The target is a protein of the GNAT family from Gudongella. The site is a patch of helices, strands and loops where aromatic and aliphatic side chains lie among charged and polar ones, and the binder is a 65-residue minibinder. Every structure and every effect on binding described here comes from computer prediction, with nothing measured.

Target sequence: MPSIETERLRLRKFKLSDIGDFYEYSSNPLVGPNAGWDYHRNREEALLLLKNFSNNNEIWAMEHKENSKVIGSIGVHKDRKRDNKGARMLGYVLNPEYWGRGLCTEATLALVKHAFEGMKVSLLSVYHYPDNERSRRVIEKCGFTYEGILRNATVTYDGKICDDLCYSMTWEEYIKIFGKKENK

Starting binder: MTLEELKTLLKYLKRQKNPYHPYGYYAYAPNPAFREEIKETREELKDSPEAQEAIDQIEKILGLN

Predicted structure:
């Protein structure tokens, strides 16, 4: 999988040397639980996931160029709600110290471009829980189409039943939004 | 993987009431490198009943069996 450059971020493969930065946000209770997974209690748990990520072609480290810190994760995965293998699902988390700066939107737009142009997906989906307003704003800023609420769609890491708010972008929508600009 | 690494992974997976979440499930189950590593670990630790049981439980949780 390629590295992807944005204005402020380098999206790259995880390295084991990222463990300090990775653990900082993977152990933060505001991060994993809001994305549906339990936060890490120790570096040993985090290191196992980091080793897996470093050998995975689905997940990028979000490296902040200014200070070379890994501040989050973004990935393109199988969409578990669709059996069309041309459909992929976007997911992300960001260190809370970096919220509110448009960095997640910046990373997401870069992955939207890569998914459609590089991976040739037919559709990119993304979901959020009802109370995840931060994710909703990122999704809307990136131009995804709202598809509706799938009621009682999932059991969260802590056993709670939640709805999924469902969004997608088709290849045709991608081209309409980001293709054929007035530039020559 | 070592026996300690297996026990750490299993403890984390069991702590989650739904291990099929993107970072738990999607990081491990669909990753060919992880699938190969678990196979190699089963053979490497074949003389450890505790390791075999941990692997069995990990595979059951992740839907690999």
């Amino acid at each position: 999988m390629p590295s992807i450059e944005t204005e402020r971020l380098r999206l790259r493969k995880f390295k084991l040397s990222d463990i300090g930065d990775f653990y900082e946000y993977s152990s933060n209770p505001l991060v994993g639980p809001n994305a549906g997974w339990d936060y890490h209690r120790n570096r040993e748990e985090a290191l196992l996931l980091l080793k897996n990520f470093s050998n995975n072609n689905e997940i990028w480290a979000m490296e902040h160029k200014e200070n070379s810190k890994v501040i989050g994760s973004i990935g393109v995965h199988k969409d578990r709600k669709r059996d069309n293998k041309g459909a992929r699902m976007l997911g992300y988390v960001l260190n809370p110290e970096y919220w509110g700066r448009g960095l997640c939107t910046e990373a997401t737009l870069a992955l939207v471009k890569h998914a459609f142009e590089g991976m040739k997906v037919s559709l990119l989906s993304v979901y959020h829980y009802p109370d995840n307003e931060r994710s909703r704003r990122v999704i809307e800023k990136c131009g995804f189409t709202y598809e509706g609420i799938l009621r009682n769609a999932t059991v969260t890491y802590d056993g709670k039943i939640c709805d999924d708010l469902c969004y997608s972008m088709t290849w045709e929508e991608y081209i309409k939004i980001f293709g054929k600009k007035e530039n020559k | 993987m070592t026996l300690e690494e297996l026990k750490t992974l299993l403890k984390y997976l069991k702590r989650q009431k739904n291990p099929y979440h993107p970072y738990g499930y999607y990081a491990y189950a669909p990753n060919p490198a992880f699938r190969e590593e678990i196979k190699e670990t089963r053979e490497e630790l074949k003389d450890s009943p505790e390791a075999q049981e941990a692997i069995d439980q990990i595979e059951k949780i992740l839907g690999l069996n």

At the start, the binder's first helix lies against target E44, E45 and L48. The loop after it passes target W37 and Y157, and the second helix meets target N52 and F53. Each mutant is built on, and compared with, the baseline, meaning the best design so far. Replacements always refer to the binder.

What happens when Y23F+N31D alters the loop positions on either side of the second helix?

Result: the mutant ranks far lower. Binder Y23 rests against target W37, F53, S73 and V93, whereas phenylalanine touches only W37 and L49. Binder D31 still hydrogen bonds to target N52 but loses the bond to its backbone, plausibly because aspartate lacks asparagine's donor group. Either change could be responsible.

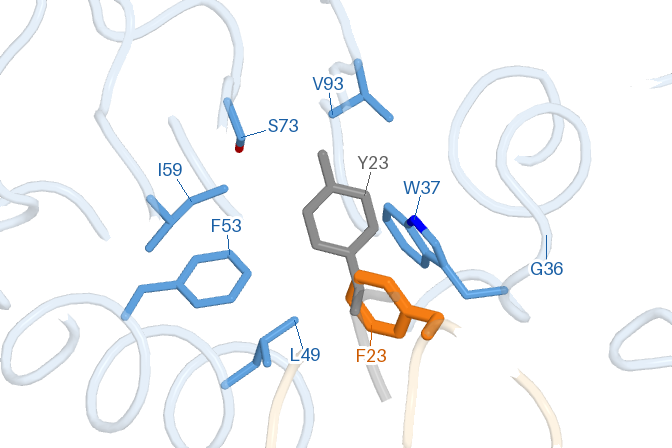
Y23F near target W37, L49 and F53, with the old side chain gray, the new one orange and target residues blue. Each close-up shows one of several predicted models, with close polar atoms joined by dashes; the discussion ignores those that don't recur across predictions.

How does K17P+P30Q fare, moving a proline into the first loop and another out of the second helix?

Result: it ranks higher and becomes the baseline. Binder P17 leans on target Y157, giving up lysine's backbone hydrogen bond there, while Q30 grazes target N56 and E58. Binder Y20 also gains contact with target R80. A stiffer loop or a more regular helix might help, but the pair cannot be separated here.

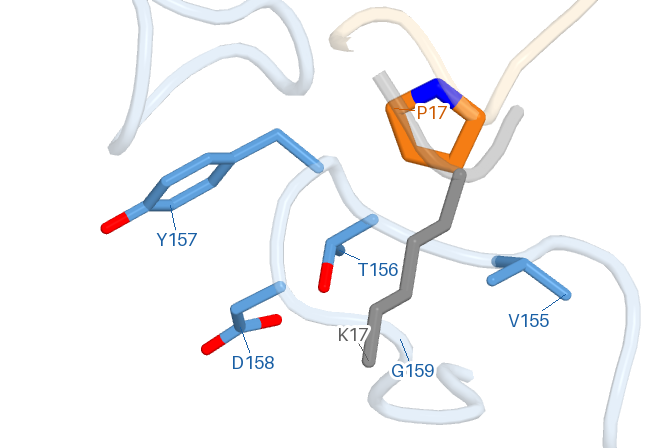
K17P beside target Y157, D158 and G159.

What does L9F+A27G do, enlarging a side chain in the first helix and removing one in the second?

Result: it is predicted to diminish binding greatly. Binder F9 makes fuller contact with target L48 than leucine does, but binder E5 loses its own. G27 no longer forms alanine's backbone hydrogen bond to target N52. Glycine may loosen the helix, or the new ring may crowd its neighbours.

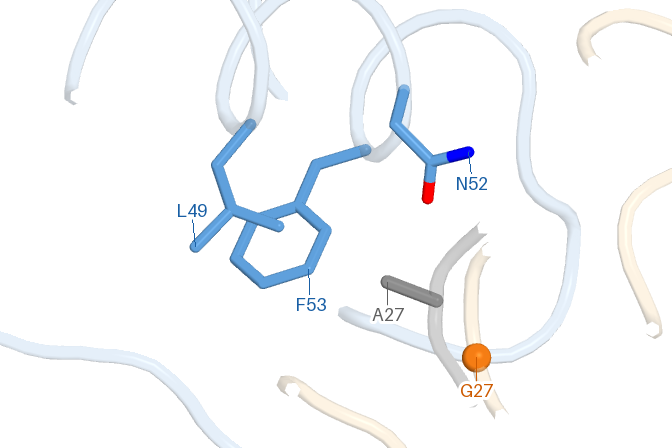
A27G near target L49, N52 and F53.

Where does R15Q+P17G rank, with changes at the end of the first helix and in the adjoining loop?

Result: far below the baseline. Binder R15 forms salt bridges with target D38 and E45 and hydrogen bonds to the backbone of Y39. Neutral, shorter glutamine keeps none of these. G17 regains a backbone bond to target Y157. The lost charge pairing is a likely cause, though a more flexible loop may contribute.

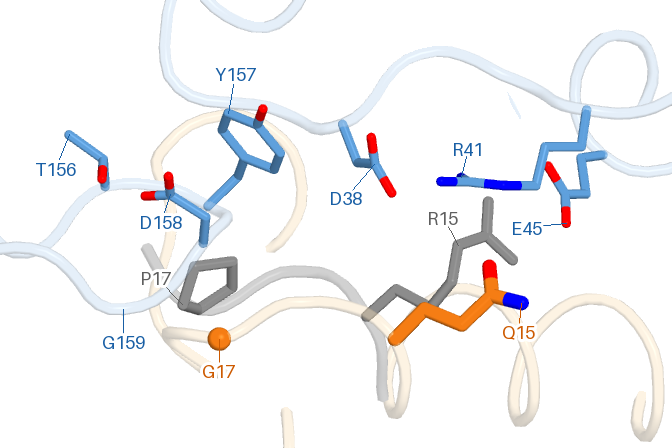
R15Q+P17G with target D38, R41, E45 and Y157.

And the loop pair Q16L+Y23K?

Result: the predicted effect is strongly negative. In this baseline, binder Y23 nestles among target F22, Y25, W37, L49, F53 and V93 and hydrogen bonds to target Y25 and S73. Lysine, whose charge is poorly suited to such an oily pocket, finds no lasting contact. Meanwhile binder L16 loses glutamine's hydrogen bond to the backbone of target D38.

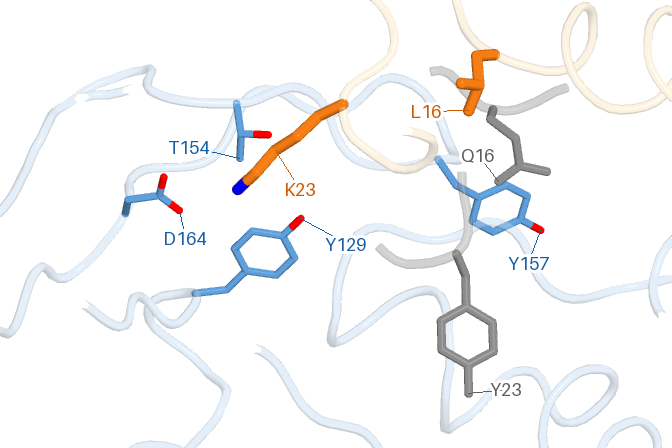
Q16L+Y23K, with the old binder laid onto the new pose, and target Y129, T154, Y157 and D164.

How do the neighbouring second-helix replacements Y26E+A27Q compare?

Result: the mutant scores below the baseline. Binder Y26 lies against target E58, H77 and K78, hydrogen bonding to E58 and the K78 backbone. Glutamate only brushes K78, R80 and M89, so nearby positive charges apparently do not make up for the ring. Binder Q27 adds contact with target L49 and F53, but the whole pose shifts, which blurs each replacement's role.

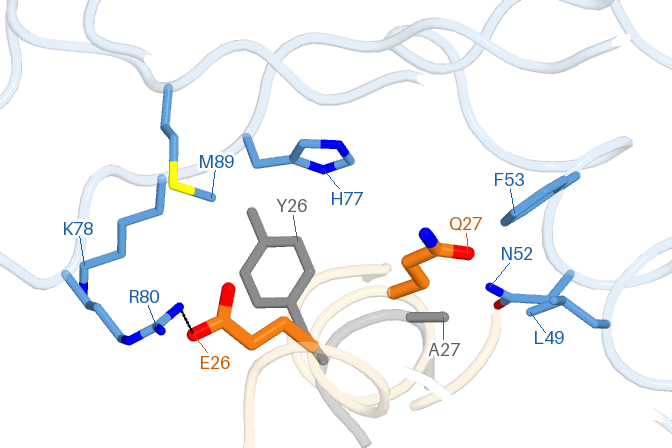
Y26E+A27Q among target L49, N52, F53, H77 and K78.

What follows from H21S alone, in the middle of the first loop?

Result: it is predicted to boost binding, and the baseline now includes it. Histidine presses on target G36 and W37 and hydrogen bonds to the A35 backbone, while serine hardly reaches the surface. However, binder P17 gains contact with target D158 and G159, and binder N18 trades a bond to target T154 for one to the V155 backbone. The smaller residue may let the loop settle better.

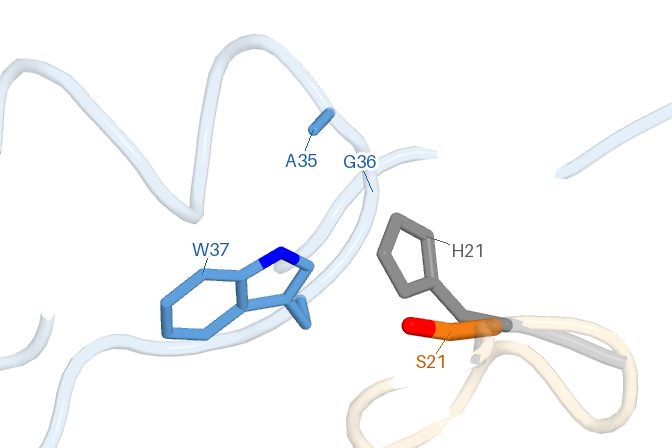
H21S beside target A35, G36 and W37.

What is the effect of Y23I, an aliphatic side chain in the pocket?

Result: the mutant ranks much lower. Isoleucine touches target W37 and L49 but loses F22, Y25, F53 and V93, along with tyrosine's hydrogen bonds. This lone replacement suggests that hydrophobicity is insufficient, and that the pocket favors a long ring with a polar tip. The phenylalanine and lysine mutants fit that reading.

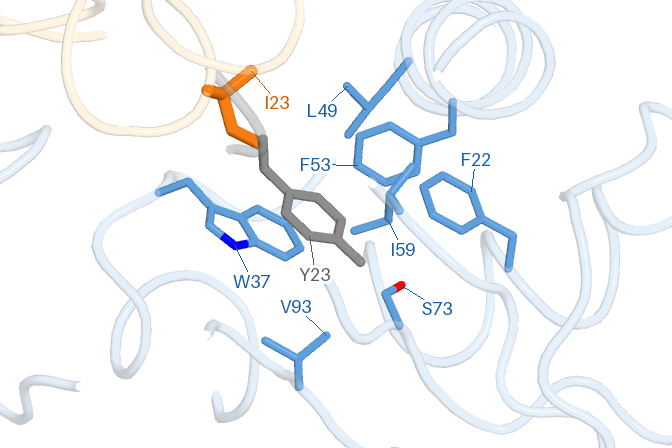
Y23I among target F22, W37, L49, F53, S73 and V93.

How about Y25R+E44K, which adds positive charge to the binder's second and third helices?

Result: it scores above the baseline and takes its place. Neither position holds a steady contact with the target, before or after. Binder N18 gains a hydrogen bond to the backbone of target G36, but the contacts do not show how these replacements produce the improvement.

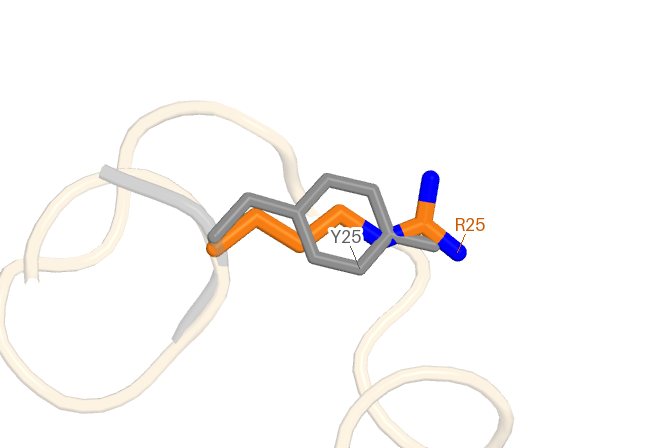
Y25R, with no target residue close enough to draw.

What does N31A do, just beyond the second helix?

Result: the predicted effect is negative. Binder N31 sits against target N52 and hydrogen bonds to both its side chain and its backbone. Alanine makes only a glancing contact. An amide can both donate and accept hydrogen bonds, which probably explains its fit here and agrees with the earlier aspartate mutant.

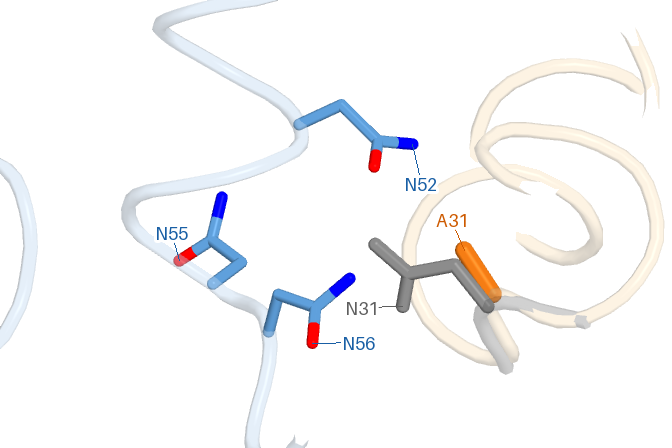
N31A near target N52, N55 and N56.

Where does E4K+Y20D stand, with a charge reversed in the first helix and an acid placed in the loop?

Result: about level with the baseline, so it is not kept. Binder position 4 stays clear of the target with either residue. Binder D20 contacts target R80 as tyrosine does, without forming a salt bridge. Unless the two effects cancel, neither position is very demanding.

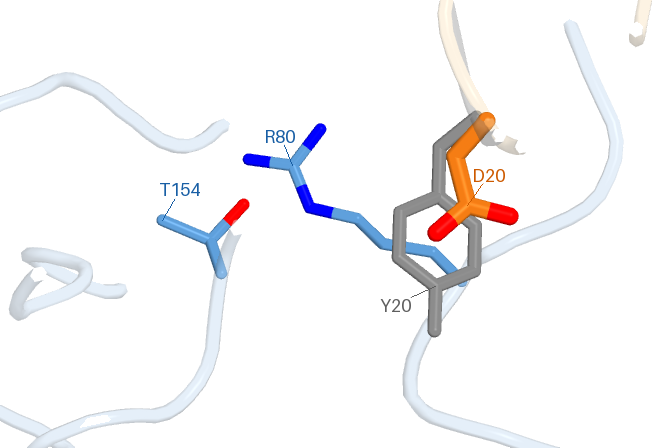
Y20D near target R80 and T154.

How does Q16Y+Y20W fare, putting larger aromatic side chains in the loop?

Result: it ranks lower. Binder W20 reaches target K78 as well as R80, but Y16 loses glutamine's hydrogen bond to the target D38 backbone and only skims W37, D38 and Y157. Binder R15 and P17 lose contacts too. The added bulk may unseat the loop, although neither replacement is tested alone.

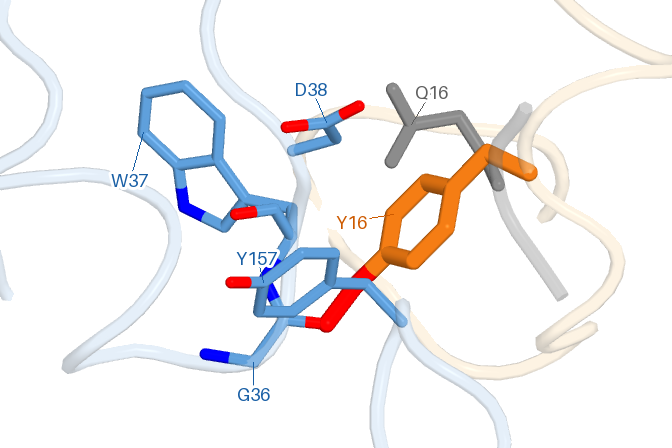
Q16Y near target G36, W37, D38 and Y157.

What happens with R15F by itself?

Result: predicted binding is greatly diminished. Phenylalanine just grazes target D38 and Y157, and the salt bridges to D38 and E45 and the backbone bond to Y39 all disappear. Together with the glutamine mutant, this points to a need for a long, positive side chain, even with the like charge of target R41 close by.

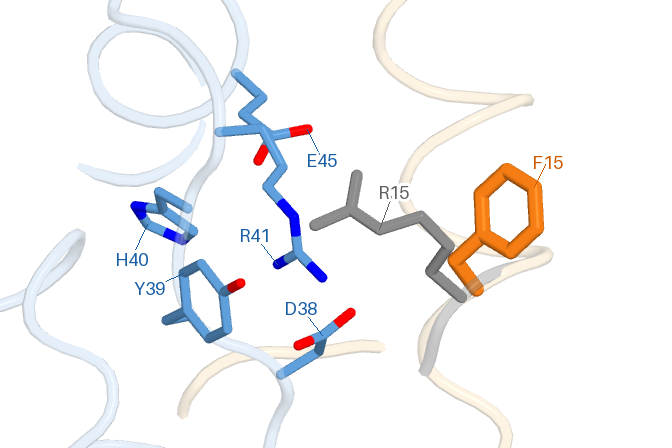
R15F with target D38, Y39, H40, R41 and E45.

And P22L, next to the binder's pocket tyrosine?

Result: the ranking is essentially unchanged, and proline stays. Both residues rest on target H77, with a few contacts elsewhere gained or lost. A modest nonpolar side chain seems sufficient, without proline's rigidity.

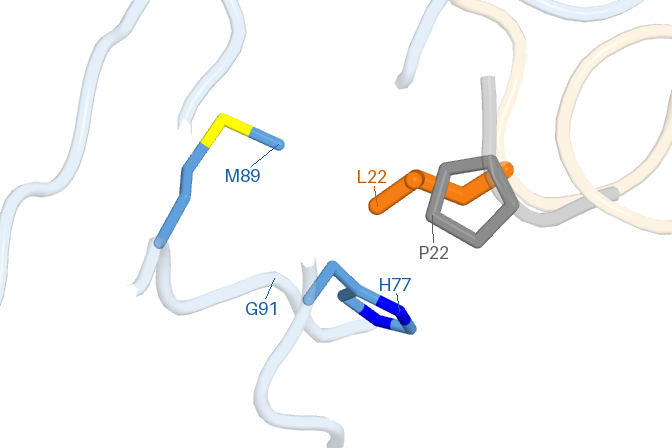
P22L near target H77, M89 and G91.

How does L9F+A27I compare, with more bulk in both of the first two helices?

Result: it scores far below the baseline. Binder I27 meets target F53 and N56 but lacks the backbone hydrogen bond to N52. Binder F9 again contacts target L48 as binder E5 loses it. Both mutants containing L9F fall steeply, which casts suspicion on it, but both also replace A27, so the cause remains open.

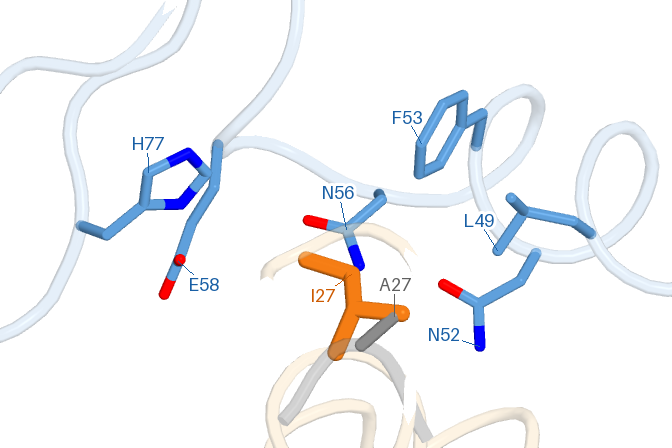
A27I among target L49, N52, F53 and N56.

What does P17K do, restoring the starting residue?

Result: the predicted effect is about neutral, and the baseline is retained. Proline lies against target Y157, D158 and G159, while lysine touches D158 and makes a backbone hydrogen bond to Y157. Both arrangements appear workable. This hints that P30Q mattered in the earlier gain, though the binder has changed since then.

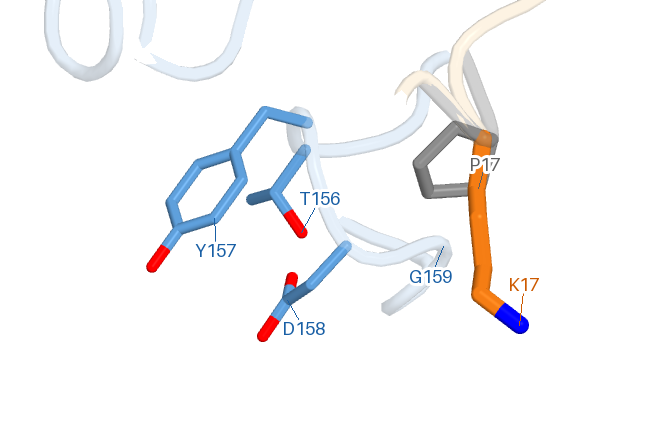
P17K beside target Y157, D158 and G159.

What comes of E5R+Y12K, two positive residues in the first helix?

Result: the mutant ranks far lower. Binder R5 swaps contact with target L48 for a salt bridge to target E44. Binder K12 keeps tyrosine's contacts with target H40 and E45, including the H40 hydrogen bond. Binder P17 and N18 lose some contacts, but these changes do not readily explain so large a drop.

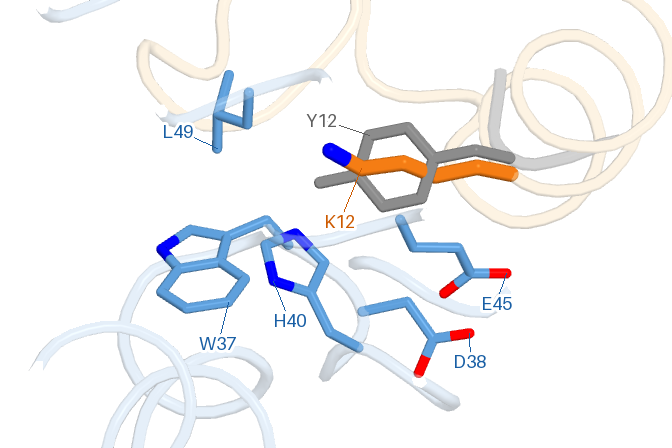
Y12K near target D38, H40 and E45.

The best design overall carries K17P, P30Q, H21S, Y25R and E44K. It ranks far higher than the start, and its interface is predicted with confidence.

Final binder: MTLEELKTLLKYLKRQPNPYSPYGRYAYAQNPAFREEIKETREKLKDSPEAQEAIDQIEKILGLN

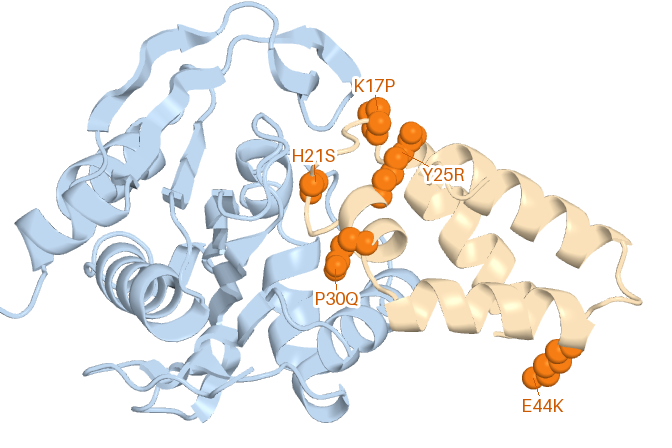
The final complex, with the target pale blue, the binder pale orange and side chains that differ from the start as orange spheres.

For this target, the predictions favor tyrosine at binder position 23, filling the pocket around target W37 and F53 and hydrogen bonding to target Y25 and S73. They favor arginine at 15 to bridge target D38 and E45, asparagine at 31 to pair with target N52, and serine over histidine at 21. Evidence from paired replacements also supports keeping binder Q16 against target D38, Y26 against target E58, H77 and K78, a small alanine at 27, and E5, L9 and Y12 in the first helix. Binder positions 17 and 22, and probably 4 and 20, allow some variety.

The predictions argue against removing the charge at 15 or the hydrogen-bonding groups at 23 and 31. They also give no reason to chase added bulk or a new salt bridge at the cost of existing contacts, since several mutants gain a local interaction and still rank lower.